Designing a nanobody against a DUF5335 family protein from Pseudonocardia

Target, the DUF5335 family protein: MSESGAKSAHDDWRRTLDQLTAEHLGDKVTIELVDPTLGHQHEAEQKPFAYANYDHKDDVVIVAVGQDSPDEPILRHMVWHPKEINVADDPSLPPAFRVVEPDGTTTLVTFFHQTVPA

Starting nanobody, numbered sequentially: DVQLVESGGGVVQPGGSLRLSCVASGYSGGIFIAGWYRQAPGKEREKVAHIVNYDTTSYADSAKGRFTISRDESKNTVYLQMNSLRPEDTAAYYCRALFYGGIYFYWGQGTLVTVSS

Co-folded model of the target and the binder:
């Protein structure tokens, strides 16, 4: 198996987010924006999870959620030029990951189990 | 005009195998995310398997070790290979997919699998 280009954290990010997507498709998700000086804001609360993806061409993490009605389109939350992506590994807590921007602004994504997508 | 069409269901004895197919049409992009779900009479619809891109997969506990989700990029098709089938696998099986560049998930109409002696 050949690897193209330089191995990088960005290739690891894409694979990590693809795995989270495969595992959590159909779960509910809450997205919080945490600013080091301004505090917490909710970007999405308990919305159907669609996917998380790293687009290396635009250098962006996309976190996509459905809306309360399946007739409405998926909404995308963009985190540009991420510095870090960290996956929570404590099994006593809800599954989660965070995307850290260079200025410390953090997008926290928390999964809540759901059996059937809407 | 997007359609997902399942096929490959049928009646099989316990221990048997079936291969389900889900053929996508009506969208210019390929499949980004797909999954197989099933619903037995009187039960809620449940996840069987998901695939992201071509090779990132996840399975329900009931499917692990017996079922394999895969896809054929050249035919815009998703498969579910079901081995060691049991009576409790009896259900309608549904394909669900999101296409690259798409903003909606689509469902197929289902294919029936019956496992009985």
């Amino acid at each position: 198996m050949s690897e193209s280009g330089a191995k990088s954290a960005h290739d690891d990010w894409r694979r990590t987010l693809d795995q989270l997507t495969a595992e959590h498709l159909g779960d509910k998700v809450t997205i919080e924006l945490v600013d080091p000086t301004l505090g917490h804001q909710h970007e999405a609360e308990q919305k159907p999870f669609a996917y998380a993806n790293y687009d290396h061409k635009d250098d962006v993490v996309i976190v996509a959620v459905g809306q309360d009605s399946p007739d409405e389109p998926i909404l995308r939350h963009m985190v540009w030029h991420p510095k870090e992506i960290n996956v929570a590994d404590d099994p006593s807590l809800p599954p989660a990951f965070r995307v850290v921007e260079p200025d410390g602004t953090t997008t926290l994504v928390t999964f809540f189990h759901q059996t059937v997508p809407a | 005009d997007v359609q997902l069409v399942e096929s490959g269901g049928g009646v099989v004895q316990p221990g048997g195998s079936l291969r389900l197919s889900c053929v996508a049409s009506g969208y210019s992009g390929g499949i980004f995310i797909a999954g197989w779900y099933r619903q037995a009479p009187g039960k809620e619809r449940e996840k069987v398997a998901h695939i992201v891109n071509y090779d990132t997969t996840s399975y329900a506990d009931s499917a692990k070790g017996r079922f394999t989700i895969s896809r054929d990029e050249s035919k815009n098709t998703v498969y579910l290979q079901m081995n060691s089938l049991r009576p409790e696998d009896t259900a309608a099986y549904y394909c669900r997919a999101l296409f690259y560049g798409g903003i909606y998930f689509y469902w197929g109409q289902g294919t029936l699998v019956t496992v009985s002696s």

Every structure and outcome here comes from prediction, not measurement.

Round 1. Against the target, the Thr56His variant was predicted to perform worse than the starting nanobody, which remained the working design. Both side chains at this CDR2 position lay against target Asp18 and Gln19. However, binder Ile33, Thr57 and Ser58 each lost a contact with the same helix, suggesting that the larger ring disturbed the fit around it.

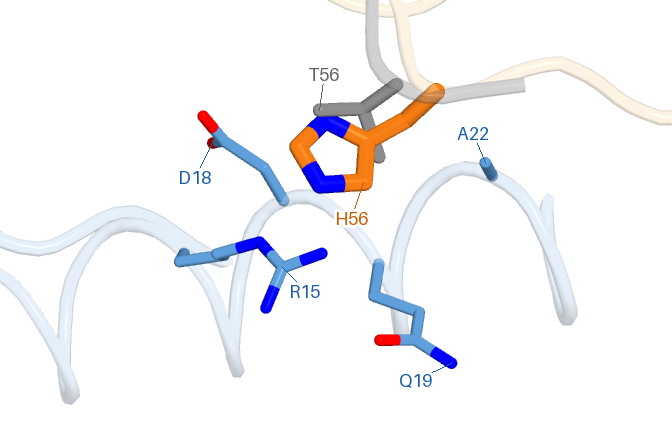
Thr56His is shown with the old side chain in gray, the new one in orange, and target Arg15, Asp18, Gln19 and Ala22 in blue. In every panel, a dashed line is a polar contact in that particular model; only those that persist from model to model count as bonds in the text.

Round 2. Thr57Gln, also in CDR2, seemed to diminish predicted affinity. The threonine's backbone had hydrogen-bonded to target Gln19, whereas glutamine only grazed Gln19 and Ala22. Binder Asp55 gained a salt bridge to target Arg14 but also came near target Asp18, where repulsion may have offset that gain.

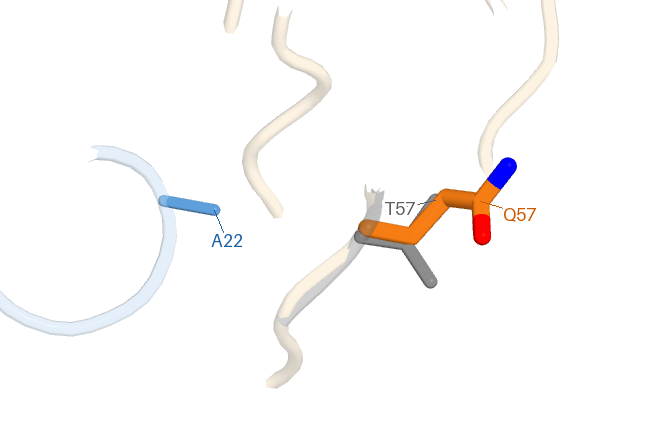
Thr57Gln is shown beside target Ala22.

Round 3. For this binder, Ser58Thr in CDR2 hindered modelled binding. Threonine kept serine's contacts with target Ala22 and Glu23 and added a hydrogen bond to the Ala22 backbone. The cost probably lay elsewhere: binder His50 stopped packing against Ala22, binder Thr57 lost its bond to target Gln19, and binder Asp55 approached the like-charged target Asp18.

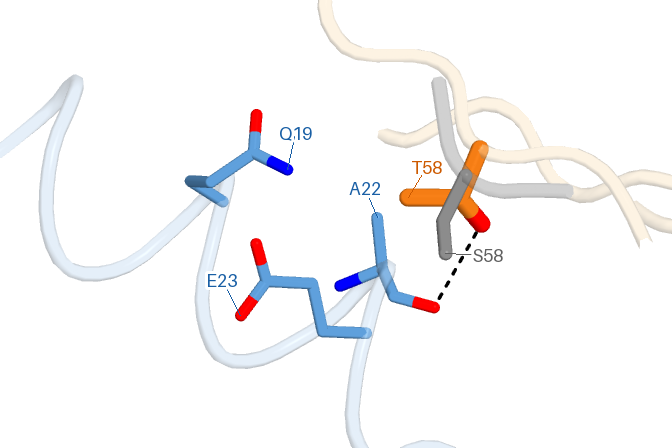
Ser58Thr is shown with target Gln19, Ala22 and Glu23.

Round 4. The Phe105Ile variant was predicted to perform far worse than the working design. This CDR3 phenylalanine had spanned a hydrophobic patch formed by target Leu25, Ala50 and Ile74. Isoleucine reached only Ile74, so hydrophobicity without the ring's reach was apparently not enough.

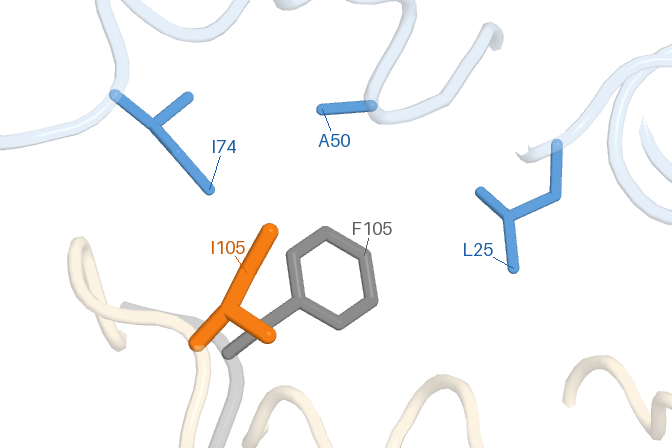
Phe105Ile is shown with target Leu25, Ala50 and Ile74.

Round 5. Tyr104Val in CDR3 seemed to diminish computed affinity sharply. Tyrosine had rested on Glu72 and Pro73 in a target loop, which valine merely skimmed. Aromatic rings stack well against proline, and a short, branched side chain probably could not replace that surface.

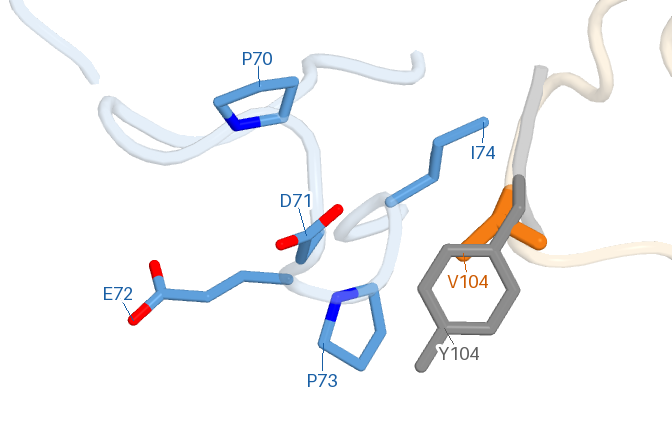
Tyr104Val is shown along target residues Pro70 to Ile74.

Round 6. Phe105Trp hindered predicted binding. Tryptophan still covered target Leu25, Ala50 and Ile74, but binder Ile33 lost contact with target Thr21, and binder His50 lost both its packing and its hydrogen bond with target Ala22. The bigger ring may have fitted the patch at the expense of contacts with the adjoining helix.

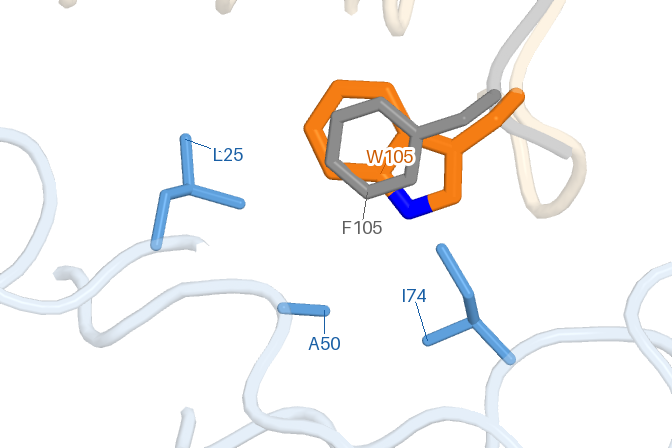
Phe105Trp is shown with target Leu25, Ala50 and Ile74.

Round 7. Against the target, the Leu98Gln variant did far worse than the working design in the predictions. This CDR3 leucine had nestled against target Tyr51 and Ile74. The variant could not be placed reliably, so its contacts are unknown, but a polar amide would plausibly suit that nonpolar surface poorly.

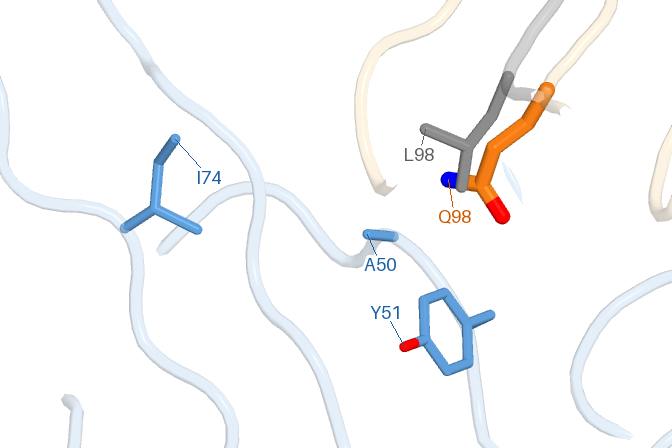
Leu98Gln is shown with target Ala50, Tyr51 and Ile74.

Round 8. Ile33Trp in CDR1 seemed to cut expected affinity severely. Isoleucine had touched target Thr21 and Tyr51, bridging a helix and a strand. No dependable binding arrangement emerged with tryptophan, perhaps because the space was too small for it.

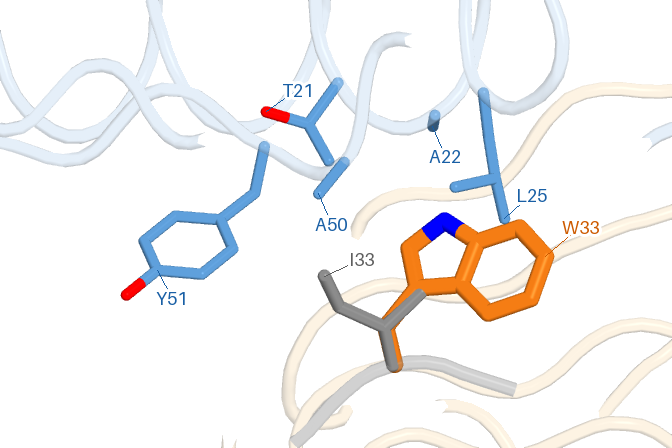
Ile33Trp is overlaid on the earlier design's pose, with target Thr21, Ala22, Leu25, Ala50 and Tyr51.

Round 9. For this binder, Leu98Lys greatly hindered modelled binding. As with glutamine, the variant's position on the target was uncertain. Putting a charge where leucine had met target Tyr51 and Ile74 would likely strip water from it with little in return.

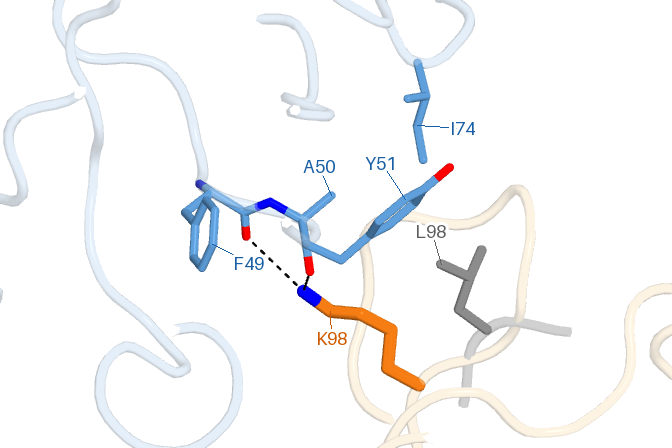
Leu98Lys is shown with target Phe49, Ala50, Tyr51 and Ile74.

Round 10. The Gly102Leu variant was computed to perform worse than the working design. The backbone of this CDR3 glycine had hydrogen-bonded to target Arg76. Leucine made no consistent contact, and binder Thr57 also lost its bond to target Gln19. Glycine may allow a loop shape that leucine adopts less easily.

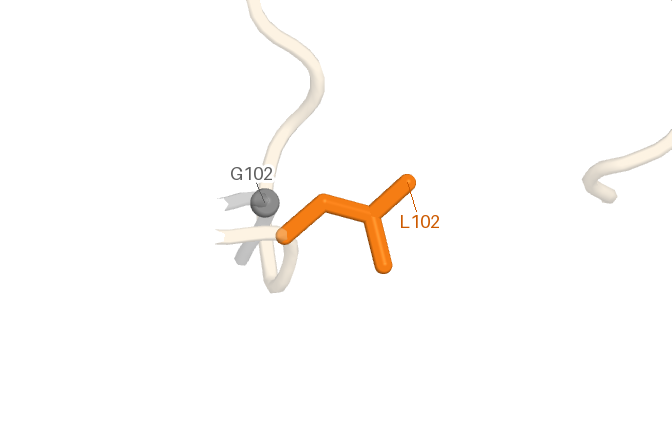
Gly102Leu is shown with no target residue near enough to draw.

Round 11. Tyr104Arg seemed to lower predicted affinity. Arginine hydrogen-bonded to the backbone of target Asp71 but gave up tyrosine's packing against Glu72 and Pro73, and it formed no salt bridge with this acidic loop. Together with the valine result, this suggested that the ring's broad contact was what mattered.

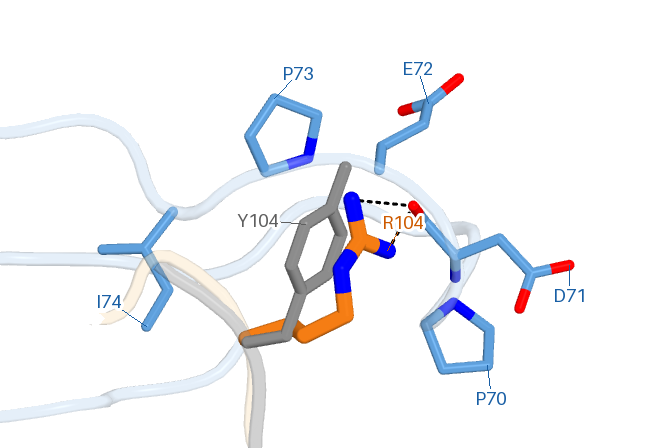
Tyr104Arg is shown along target residues Pro70 to Ile74.

Round 12. Ile103Asp in CDR3 helped predicted binding and was carried into the working design. Like isoleucine, aspartate lay against target Pro73 and made a backbone-to-backbone hydrogen bond with target Ile74. It also formed a salt bridge with target Arg76. Adding a charge pair while keeping the existing contacts probably explains the gain.

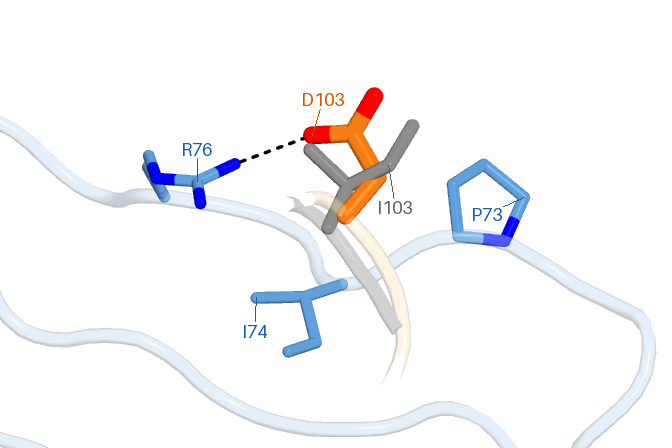
Ile103Asp is shown with target Pro73, Ile74 and Arg76.

Round 13. The Phe105Lys variant was predicted to fare far worse than the new working design. Where the ring had covered target Leu25, Ala50 and Ile74, lysine only brushed Leu25, Phe49 and Ala50. Binder Ile33 also lost target Thr21 and Leu25, and binder His50 its packing against target Ala22. A flexible, charged chain appeared ill suited to this hydrophobic patch.

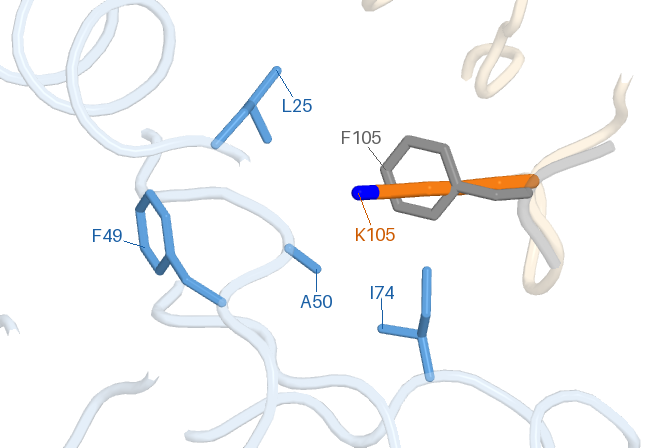
Phe105Lys is shown with target Leu25, Phe49, Ala50 and Ile74.

Round 14. Leu98Gln, now in a binder carrying Asp103, seemed to diminish modelled affinity. This time the variant could be placed, and glutamine kept leucine's contact with target Tyr51 but not the one with Ile74. The added salt bridge may have cushioned the swap, though leucine was still preferred.

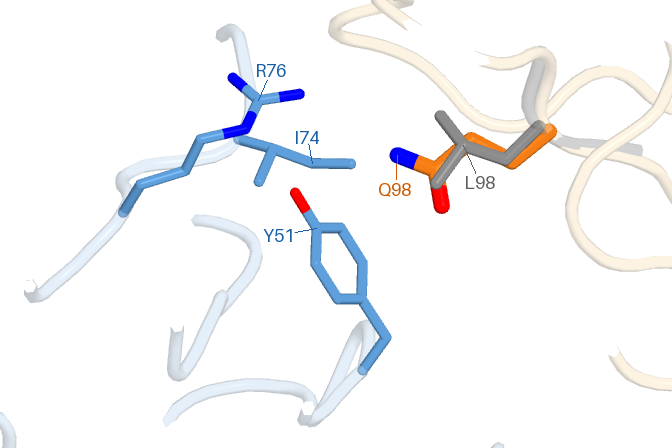
Leu98Gln is shown with target Tyr51, Ile74 and Arg76.

Round 15. For this binder, Ser58Trp helped computed binding and joined the working design. Tryptophan met target Ala22 and Glu23, as serine had. The new contacts came from Lys47 in the binder's framework, which gained a hydrogen bond to the backbone of target Leu25, a salt bridge with target Asp27 and packing against target Val116. Unlike threonine, the broad ring may have settled the nanobody so that its framework could engage.

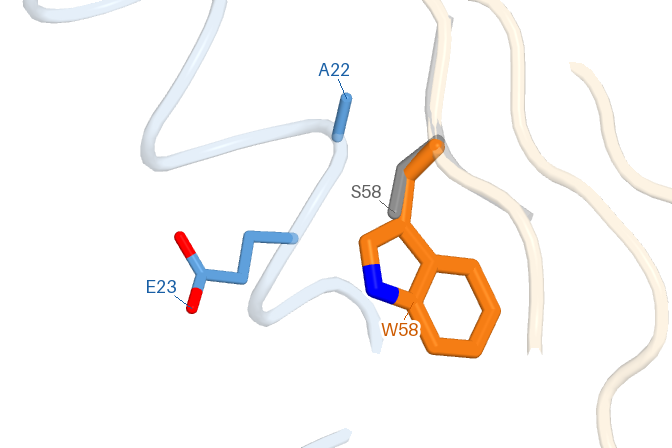
Ser58Trp is shown with target Ala22 and Glu23.

Round 16. Against the target, the Gly101Lys variant was predicted to perform on par with the working design, and the swap was not kept. Both residues at this CDR3 position made only glancing contact with target Arg76. Binder Asp55 no longer sat close to target Asp18, but that brought no evident benefit.

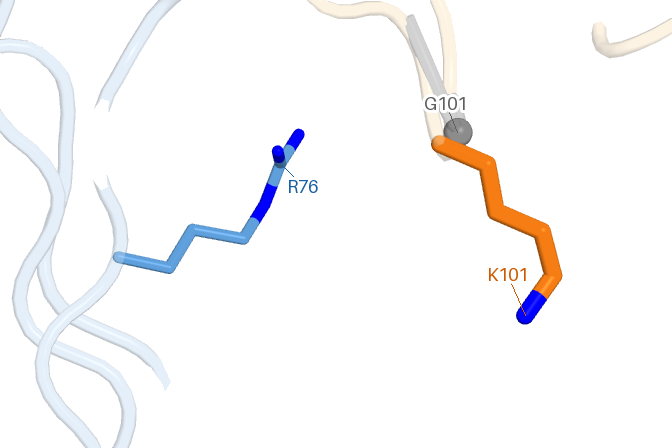
Gly101Lys is shown beside target Arg76.

The best design carried Ile103Asp and Ser58Trp and was predicted to bind far better than the starting nanobody, with a confidently modelled interface: DVQLVESGGGVVQPGGSLRLSCVASGYSGGIFIAGWYRQAPGKEREKVAHIVNYDTTWYADSAKGRFTISRDESKNTVYLQMNSLRPEDTAAYYCRALFYGGDYFYWGQGTLVTVSS

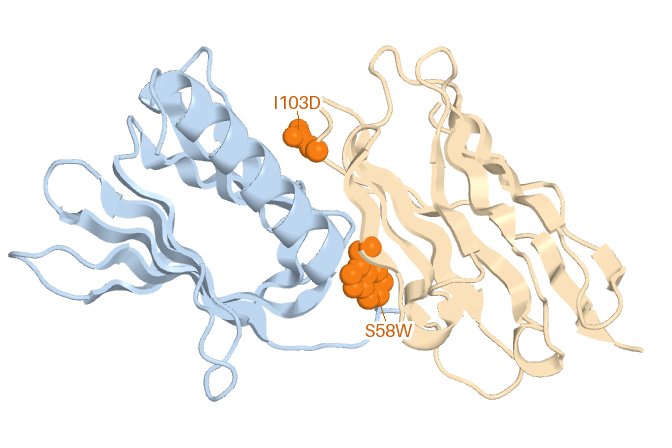
The final complex is shown with the target in pale blue, the binder in pale orange, and the Ser58Trp and Ile103Asp side chains as orange spheres.

Against this target, the predictions favor a closely fitted hydrophobic centre, with binder Ile33, Leu98 and Phe105 covering target Leu25, Ala50, Tyr51 and Ile74. Beside it, they favor a CDR3 with glycine at 102, an acidic side chain at 103 to pair with target Arg76, and an aromatic ring at 104 against target Glu72 and Pro73. Along the target helix, they favor tryptophan at binder position 58 and keeping the threonines at 56 and 57. Binder His50, Asn53 and Lys47 supplied polar contacts in the best design, although none was itself swapped.

The predictions disfavor polar or charged residues at binder position 98, a smaller or charged one at 105, tryptophan at 33 or 105, and leucine at 102. They also argue against accepting a new hydrogen bond or salt bridge when it costs contacts the binder already had.